Antibody Fv design against the arsenical resistance operon transcriptional repressor ArsD from Chloroflexota

Target sequence: MNNNRSVRIFMMPQQSSCCGPAVGQTEEEIQSLKSTIEKETGCQVAVSNLFNGGDLTDYPQIVRILNSFGTGALPIIALDGGVVSMGTPTPEQAVLAIKEKINQT

Starting Fv, numbered sequentially along each chain: VH: EVQLVESGGGLVQPGGSLRLSCAASGFTPDIHEDSWVRQAPGKGPEWVANIIEILGKTHYVDSVKGRFTISRDNAKNSLYLQMNSLRAEDTAVYYCARTDLNYNAMDYWGQGTLVTVSS VL: DIQMTQSPSSLSASVGDRVTVTCRASEFIDDRFNWYQQKPGKAPKVLIYAADKLQSGVPSRFSGSGSGTDFTLTISSLQPEDFATYYCQQSDFTSPTFGQGTKLEIK

This is the structural model for those sequences.
């Protein structure tokens, strides 16, 4: 029972581009990821949308990752403030990473 | 027990090639970065290369770009450094190191393997 | 590249002394900074991460301070096992760099 554990998904909304690959995540992708994590792990899941900067005051390690790797590191998934996944995991890969981290604690 | 073990060092002539290996054991699955760090005799450590496998990213110090290639075999939990066009200034003890991406410190190191580049 | 300049290059001290070592980064690195200890024939070992946080298993006589560009390692009461070379490191993900070291010797 993991409902006192907190998952946060850091994401950038997908921006249309006429001349390059799409960057960011669709609302459907993020809602699928959130819903699957909630269902399979029982964790509370919040989404931090980084459009127009977002609020990263309490997440300095997320800032360091983004400064180094750019938006290609998104989505970033943290469990209780500790990063457990980044890049474009499937919902199943994200669930596995979270469960493995929970089992370590 | 958590362990990193390097192998593949030796004596090689300038212009030659060498492949270093680092076998990792005892680690729990975690988000991390793998690095090679070298230390020439009487000198401080010098970071050489890293791989952040979950992002598919590699980085190199300028002096080895184009000559060295870092890679990883996830099935064997092993890290490699392919070193080509070796120069005398590449002579060093080579360490593999692992960094937890949440703490940004190299908290696990192997014992090192010696590479000597000499005529 | 960010250059890390340690001071002093060597230091002589007695058991029980309070010892400080400093390190300066060539540009602002906030708290992306670590201290390592190295004994002859061994790999470096992290003592302090994020400028001032003590690594698990490291004695509390070690402490770190500083932010931005100027950093200090302090050993409050030197023990025989503390005679070693100390290295600072800026901990950028893509191009970390080390200082050239401070050798701490028996007086």
């Amino acid at each position: 029972m993991n409902n006192n554990r907190s998952v946060r998904i850091f994401m950038m909304p997908q921006q249309s581009s006429c001349c390059g690959p799409a960057v960011g995540q669709t609302e459907e992708e993020i809602q699928s990821l959130k819903s699957t994590i909630e269902k399979e792990t029982g964790c509370q899941v919040a989404v931090s949308n980084l459009f127009n900067g977002g609020d990263l005051t309490d997440y300095p390690q997320i800032v360091r990752i983004l400064n180094s790797f750019g938006t290609g590191a998104l989505p970033i998934i943290a469990l209780d403030g500790g990063v457990v996944s980044m890049g474009t995991p499937t919902p199943e890969q994200a669930v596995l990473a979270i469960k493995e981290k929970i089992n370590q604690t | 027990e958590v362990q990193l073990v390097e192998s593949g060092g030796g004596l090689v002539q300038p212009g030659g090639s060498l492949r270093l290996s680092c076998a990792a054991s005892g680690f729990t699955p975690d988000i991390h970065e793998d690095s090679w760090v070298r230390q020439a005799p009487g000198k401080g450590p010098e970071w050489v290369a890293n791989i952040i496998e979950i992002l598919g990213k590699t980085h190199y110090v300028d002096s080895v770009k184009g000559r060295f290639t870092i890679s990883r075999d996830n099935a064997k939990n092993s890290l490699y450094l392919q070193m080509n066009s070796l120069r005398a200034e590449d002579t060093a003890v080579y360490y593999c190191a692992r960094t937890d991406l949440n703490y940004n410190a190299m908290d696990y190191w192997g014992q090192g393997t010696l590479v000597t580049v000499s005529s | 590249d960010i250059q890390m300049t340690q001071s002093p290059s060597s230091l002589s001290a007695s058991v029980g002394d309070r010892v400080t070592v400093t390190c300066r980064a060539s540009e602002f690195i906030d708290d992306r900074f670590n201290w390592y200890q190295q004994k002859p024939g061994k790999a470096p070992k992290v003592l302090i991460y994020a400028a001032d946080k003590l690594q698990s298993g490291v004695p509390s006589r070690f402490s770190g301070s500083g932010s931005g560009t100027d950093f200090t390692l302090t050993i409050s009461s030197l023990q025989p096992e503390d005679f070693a070379t100390y290295y600072c490191q800026q901990s950028d993900f893509t191009s970390p760099t080390f200082g050239q070291g401070t050798k701490l010797e028996i007086k």

All structures and binding outcomes here are computed predictions, not measurements.

Problem 1. Rate VH I54L/L55A as positive, negative, or null for predicted affinity.
Solution. Strongly negative, most likely. In the parent sequence, CDR-H2 residue VH I54 rests on the target's M86, and VH L55 lies against the target's F69, A73 and M86. The mutant has no reliable pose. Alanine may be too short to cover this hydrophobic patch, though the reshaped neighbor could also contribute. The parent sequence stays.

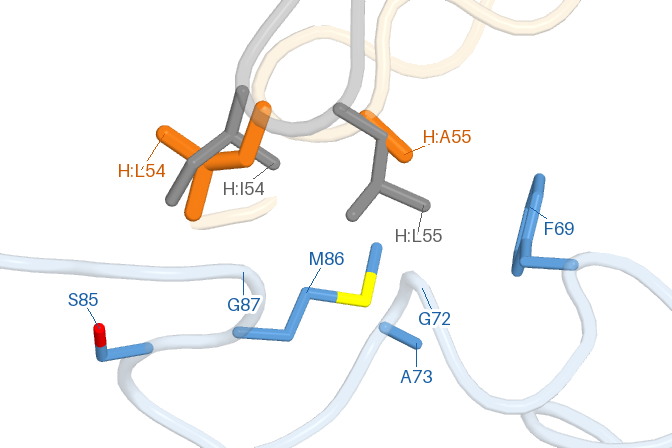
VH L55A and I54L near the target's F69, A73 and M86, with old side chains gray, new ones orange and target residues blue. Dashes in these pictures mark polar contacts in a single prediction; only those that persist from model to model count as bonds in the text.

Problem 2. What does VH P29L/D30S/I31T do to the modelled strength of the complex?
Solution. It weakens it greatly, leaving no dependable pose, and is dropped. In the parent's CDR-H1, VH P29 contacts the target's E100 and Q104, VH D30 forms a salt bridge with its K101, and VH I31 lies along its V83–M86 strand. Lost rigidity, charge or hydrophobic surface could each be responsible.

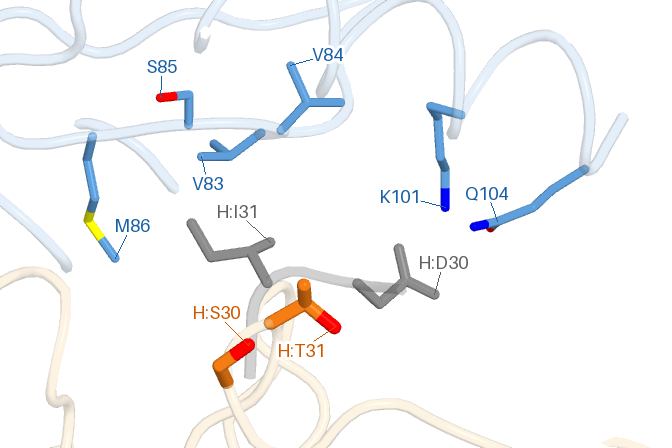
VH I31T and D30S, overlaid on the parent's pose, near the target's V83–M86 and K101.

Problem 3. Estimate whether VL D31Q/F93L improves, impairs, or maintains binding.
Solution. It likely impairs binding severely, so the parent sequence stands. VL D31 in CDR-L1 pairs with the target's R64, while VL F93 in CDR-L3 covers the target's helix at R64, I65, S68 and F69. Glutamine cannot form that salt bridge and leucine is smaller, but without a trustworthy pose their effects cannot be separated.

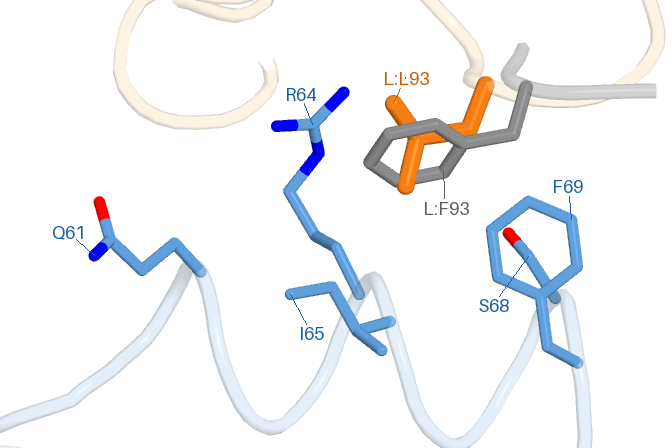
VL F93L beside the target's R64, I65, S68 and F69.

Problem 4. What is the predicted effect of VH P29L/D30G/I31L on binding to the target?
Solution. Negative, and by a wide margin. The mutant finds no settled pose and is discarded. VH 31 stays hydrophobic, but leucine may fit the target's strand differently. Glycine also removes the charge facing the target's K101 and, together with the loss of proline, may loosen the loop.

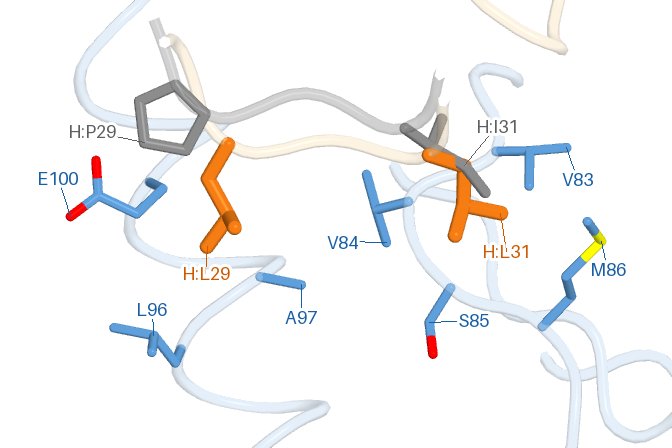
VH I31L and P29L near the target's V83–M86 and E100.

Problem 5. Rate VH I31V with VL F93E as positive, negative, or null for predicted affinity.
Solution. Very negative, most likely, with no credible pose, and neither swap is kept. Valine trims a carbon from the side chain on the target's strand. Glutamate puts a charge where a ring meets the target's I65 and F69, plausibly a costly place for it even with the target's R64 nearby.

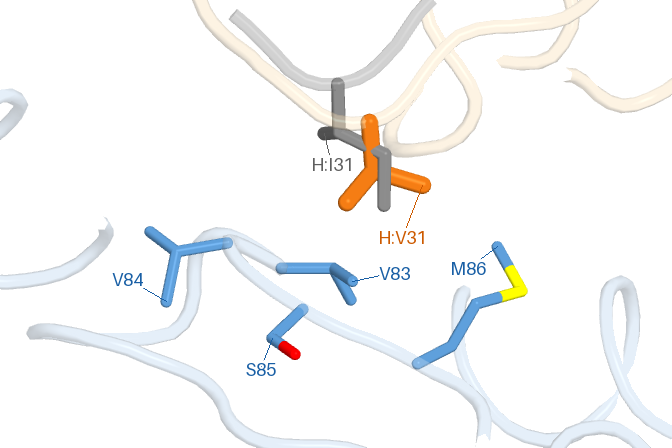
VH I31V against the target's V83, V84, S85 and M86.

Problem 6. What does VH D30Y with VL F93Y do to the modelled strength of the complex?
Solution. It weakens it sharply, and the parent sequence remains. Tyrosine at VH 30 trades the salt bridge to the target's K101 for bulk. At VL 93 it keeps the ring but adds a hydroxyl that may lack room or a partner on the target's helix. No reliable pose emerges to test either idea.

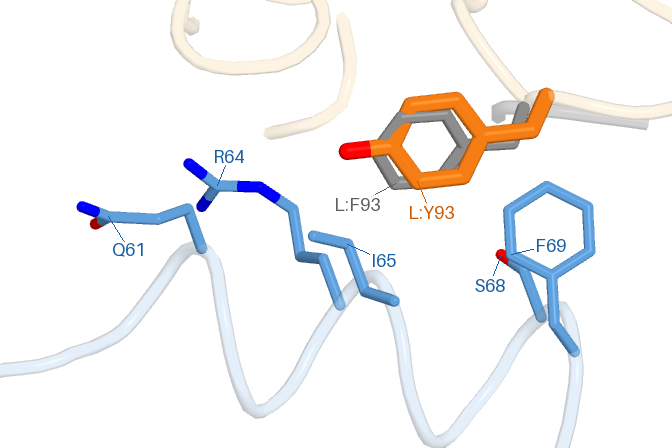
VL F93Y beside the target's R64, I65, S68 and F69.

Problem 7. Estimate whether VH K57W with VL F93M improves, impairs, or maintains binding.
Solution. It likely impairs binding badly, giving no firm pose, and is set aside. VH K57 in CDR-H2 only grazes the target's F69, which VL F93 also contacts. Tryptophan might crowd that residue, or flexible methionine might hold it poorly. Hydrophobic character alone does not seem to be enough.

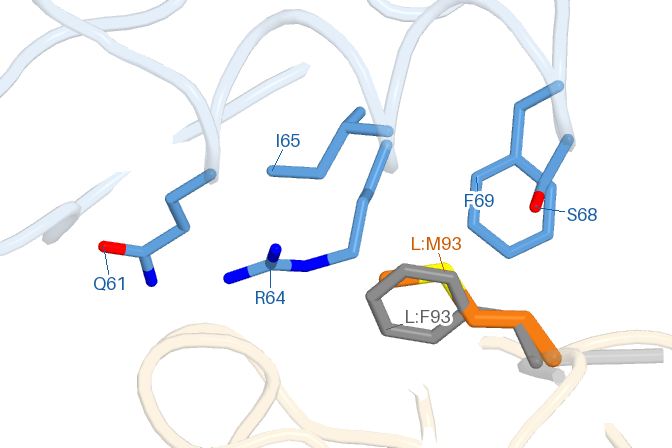
VL F93M near the target's I65, S68 and F69.

Problem 8. What is the predicted effect of VH I54T/L55P with VL D31L on binding?
Solution. Negative, heavily so, and the parent sequence is unchanged. Threonine brings polarity to the target's M86, proline constrains CDR-H2 and removes the leucine on the hydrophobic patch, and VL L31 cannot pair with the target's R64. Any of these could explain why no convincing pose appears.

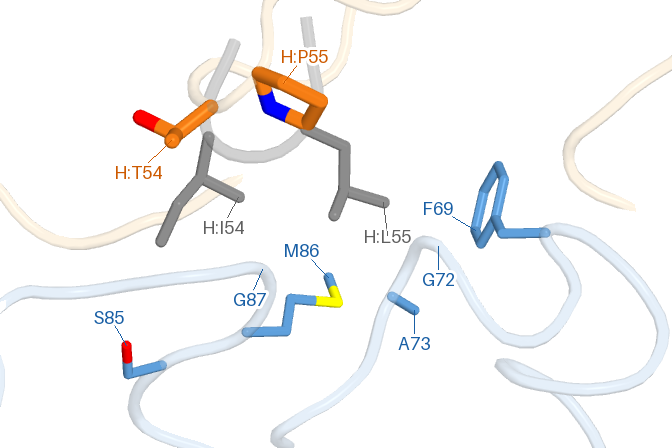
VH L55P and I54T, overlaid on the parent's pose, near the target's F69, A73 and M86.

Problem 9. Rate VH L55I with VL F93D as positive, negative, or null for predicted affinity.
Solution. Deeply negative, most likely, so neither swap carries forward. Both original side chains touch the target's F69, and the mutant has no dependable pose. Aspartate probably suits that nonpolar surface poorly, while isoleucine branches closer to the backbone than leucine and may fit differently.

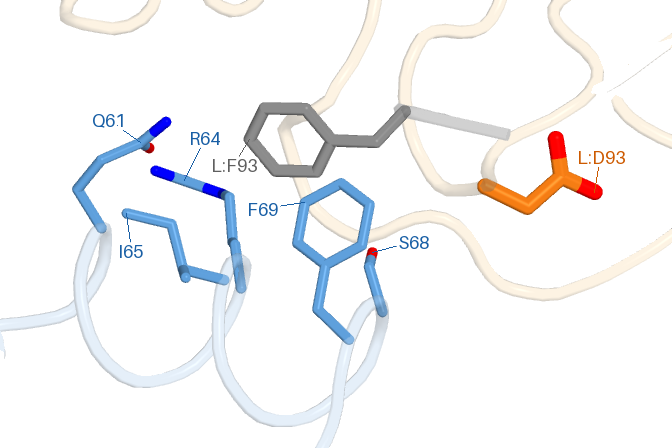
VL F93D, overlaid on the parent's pose, beside the target's R64, I65, S68 and F69.

Problem 10. What does VH I54A with VL F93L do to the modelled strength of the complex?
Solution. It strengthens it, and this mutant becomes the parent sequence. VH A54 still rests on the target's M86, VL L93 keeps the contacts with its R64, I65, S68 and F69, and VH H59 now meets F69 too. Smaller nonpolar side chains may let the surfaces settle together, though neither swap is isolated. Since VL F93L also appears in mutant 3, the loss there probably involves VL D31Q, unless VH I54A is compensating here.

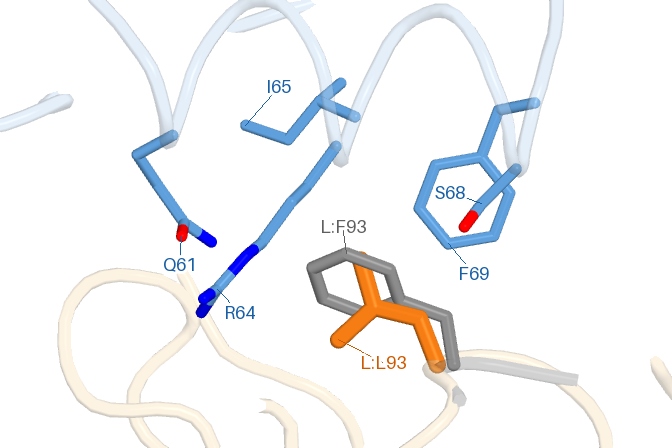
VL F93L against the target's R64, I65, S68 and F69.

Problem 11. Estimate whether VH E33P/K57L/N104D improves, impairs, or maintains binding.
Solution. It likely impairs binding greatly and is not adopted. In the new parent, VH E33 has no lasting target contact, VH K57 leans on the target's F69, and VH N104 in CDR-H3 hydrogen-bonds to the target's Q61. Proline could distort CDR-H1, and aspartate lacks asparagine's side-chain donor, but there is no reliable pose to confirm either cause.

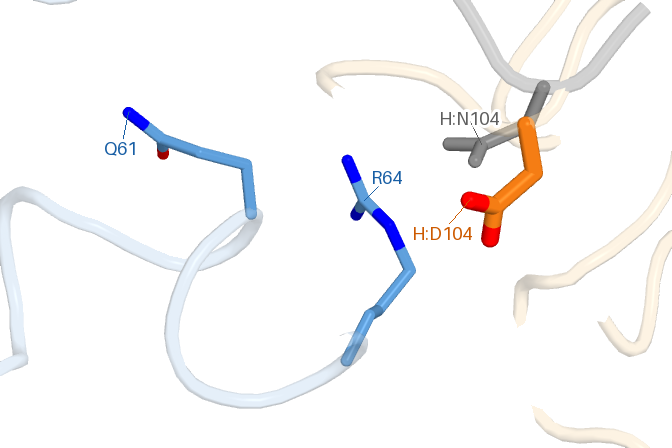
VH N104D near the target's Q61 and R64.

Problem 12. What is the predicted effect of VH D30N with VL D92N on binding?
Solution. Neutral, so the parent sequence is retained. VH D30 has no steady contact in this parent, and asparagine only brushes the target's V84, A97, E100 and K101. VL 92 shifts its faint contact from the target's S68 to R64, and VH H59 leaves the target's F69. Neither charge appears essential in this background.

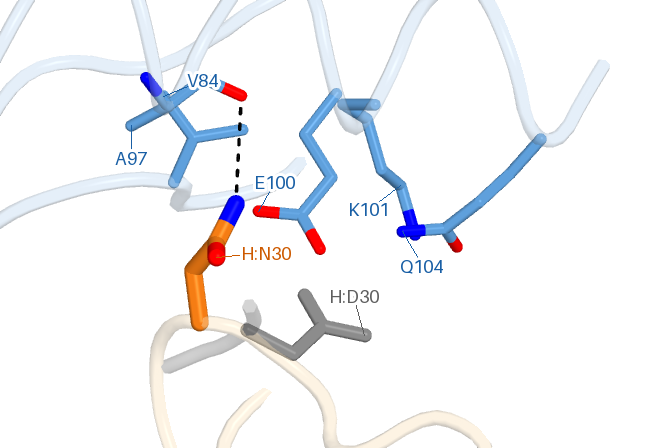
VH D30N near the target's V84, A97, E100 and K101.

Problem 13. Rate VH A54L/N104Y as positive, negative, or null for predicted affinity.
Solution. Strongly negative, most likely, with no trustworthy pose, and the mutant is dropped. Leucine restores bulk beside the target's M86, and tyrosine replaces the small amide bonded to the target's Q61. Crowding at either site is a reasonable guess.

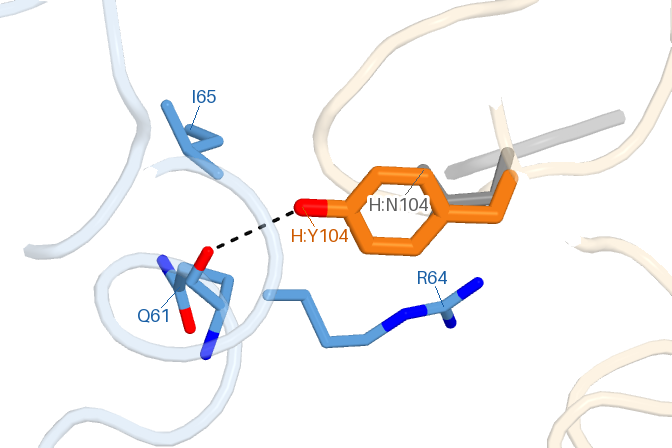
VH N104Y near the target's Q61, R64 and I65.

Problem 14. What does VH I31L/A54L with VL L93Y do to the modelled strength of the complex?
Solution. It weakens it drastically, and the parent sequence holds. The VH swaps reshape the contacts with the target's V83–M86 strand, while tyrosine enlarges the side chain on its helix. No stable pose is predicted. Each of these residues appears in an earlier unfavorable mutant, but never alone, so the cause stays open.

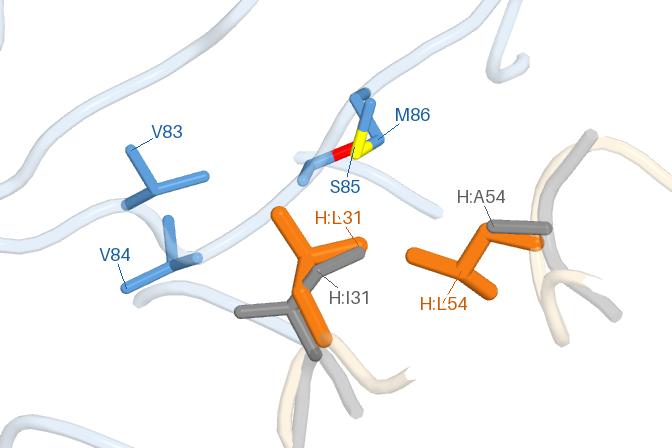
VH I31L and A54L beside the target's V83–M86.

Problem 15. Estimate whether VH H32Y with VL R32F/S91D improves, impairs, or maintains binding.
Solution. It likely improves binding, and becomes the parent sequence. VL R32 lies against the target's R64, a like charge, whereas phenylalanine contacts both R64 and N67. VL S91 has no steady contact, but aspartate forms a salt bridge with R64. Better charge matching is a plausible explanation, although the swaps arrive together. VH 32 makes no lasting contact before or after. VH N102 gains a hydrogen bond to the target's Q61, as does the VL L93 backbone to its S68, while VH T28, P29 and H59 lose contacts with its Q104, E100 and F69, respectively.

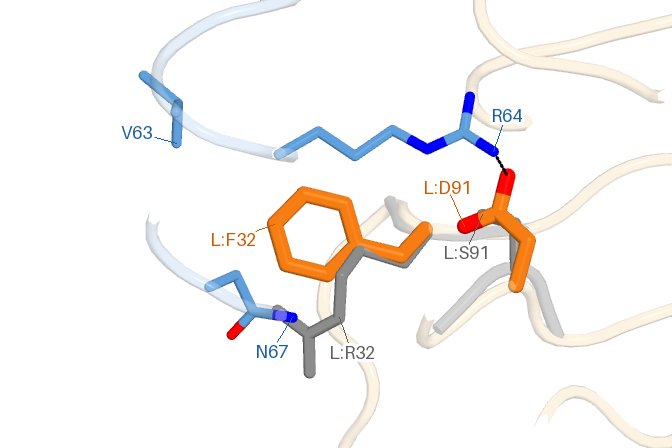
VL R32F and S91D near the target's V63, R64 and N67, with the old binder overlaid on the new pose.

Problem 16. What is the predicted effect of VH K57S/N104G with VL D92N on binding?
Solution. Negative, so the parent sequence stays. VH N104 now hydrogen-bonds to and rests against the target's R64, which glycine hardly reaches. VH 57 loses its light touch on the target's F69, and VL 92 still just grazes its S68. VH N102 trades its bond to the target's Q61 for a backbone bond to R64. VH F27 and L101 gain contacts with the target's Q104 and M86, apparently too little to offset the losses.

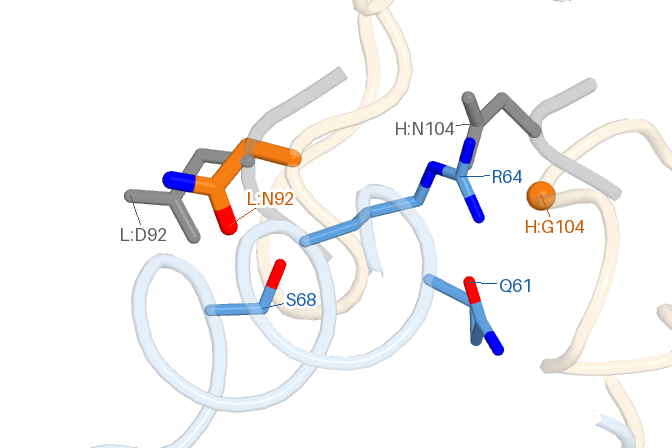
VH N104G and VL D92N near the target's Q61, R64 and S68.

Problem 17. Rate VH L55N/L101F as positive, negative, or null for predicted affinity.
Solution. Severely negative, most likely, with no credible pose, and neither swap is kept. Asparagine puts a polar amide where leucine covers the target's F69, A73 and M86. VH L101 in CDR-H3 only skims the target's Q61, I65 and M86, but there may be no room for a ring.

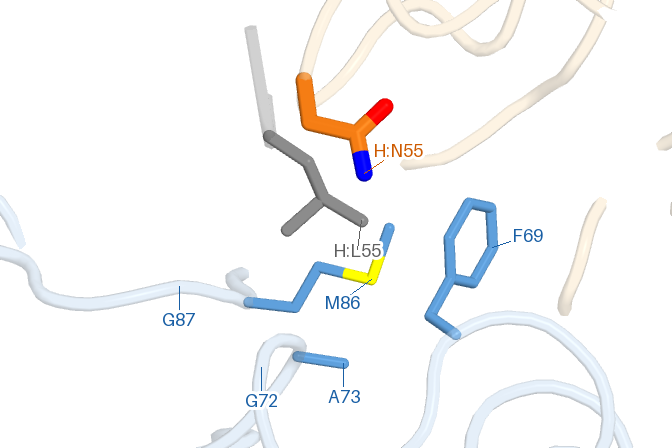
VH L55N near the target's F69, A73 and M86.

Problem 18. What does VH D30Q with VL F32Q do to the modelled strength of the complex?
Solution. It weakens it greatly, and the parent sequence stands. In this parent VH D30 contacts the target's V84 and forms a salt bridge with its K101, whereas glutamine merely brushes K101. VL Q32 stays on the target's R64 and hydrogen-bonds to its N67, but the VL D91 salt bridge to R64 and the VH N102 bond to the target's Q61 disappear. Those losses seem to outweigh new contacts from VH P29 and L101 to the target's E100 and M86.

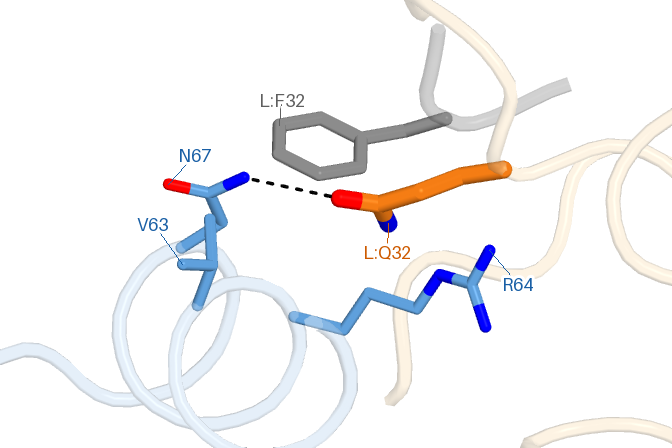
VL F32Q beside the target's V63, R64 and N67.

The best design is mutant 15, carrying VH H32Y/I54A and VL R32F/S91D/F93L. It is predicted to bind far better than the starting Fv, with moderate confidence in its interface.

Final sequence: VH: EVQLVESGGGLVQPGGSLRLSCAASGFTPDIYEDSWVRQAPGKGPEWVANIIEALGKTHYVDSVKGRFTISRDNAKNSLYLQMNSLRAEDTAVYYCARTDLNYNAMDYWGQGTLVTVSS VL: DIQMTQSPSSLSASVGDRVTVTCRASEFIDDFFNWYQQKPGKAPKVLIYAADKLQSGVPSRFSGSGSGTDFTLTISSLQPEDFATYYCQQDDLTSPTFGQGTKLEIK

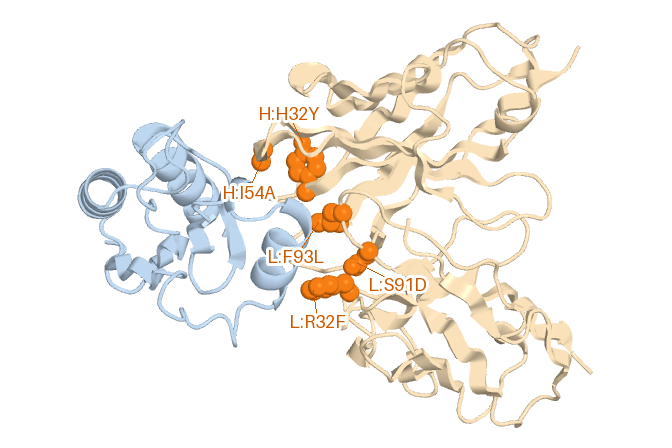
The final complex, with the target pale blue, the binder pale orange and side chains that differ from the start as orange spheres.

The predictions favor nonpolar cover for the target's F69, A73 and M86 and its adjoining strand: isoleucine at VH 31 and 52, a small alanine at VH 54, and leucine at VH 55 and VL 93, with VL T94 alongside. Around the target's R64, they favor an acid at VL 91, an aromatic ring at VL 32 and asparagine at VH 104. The amide of VH N102 supplies hydrogen bonds to the target's Q61 and V83 backbone. VH D30 pairs with the target's K101, although asparagine is tolerated there in an earlier parent.

The predictions argue against replacing VH I31, L55 or N104, placing leucine at VH 54, putting an acid or tyrosine at VL 93, or facing the target's R64 with another positive charge. Every mutant combines swaps, so these preferences are inferred from combinations and are not established for any single residue.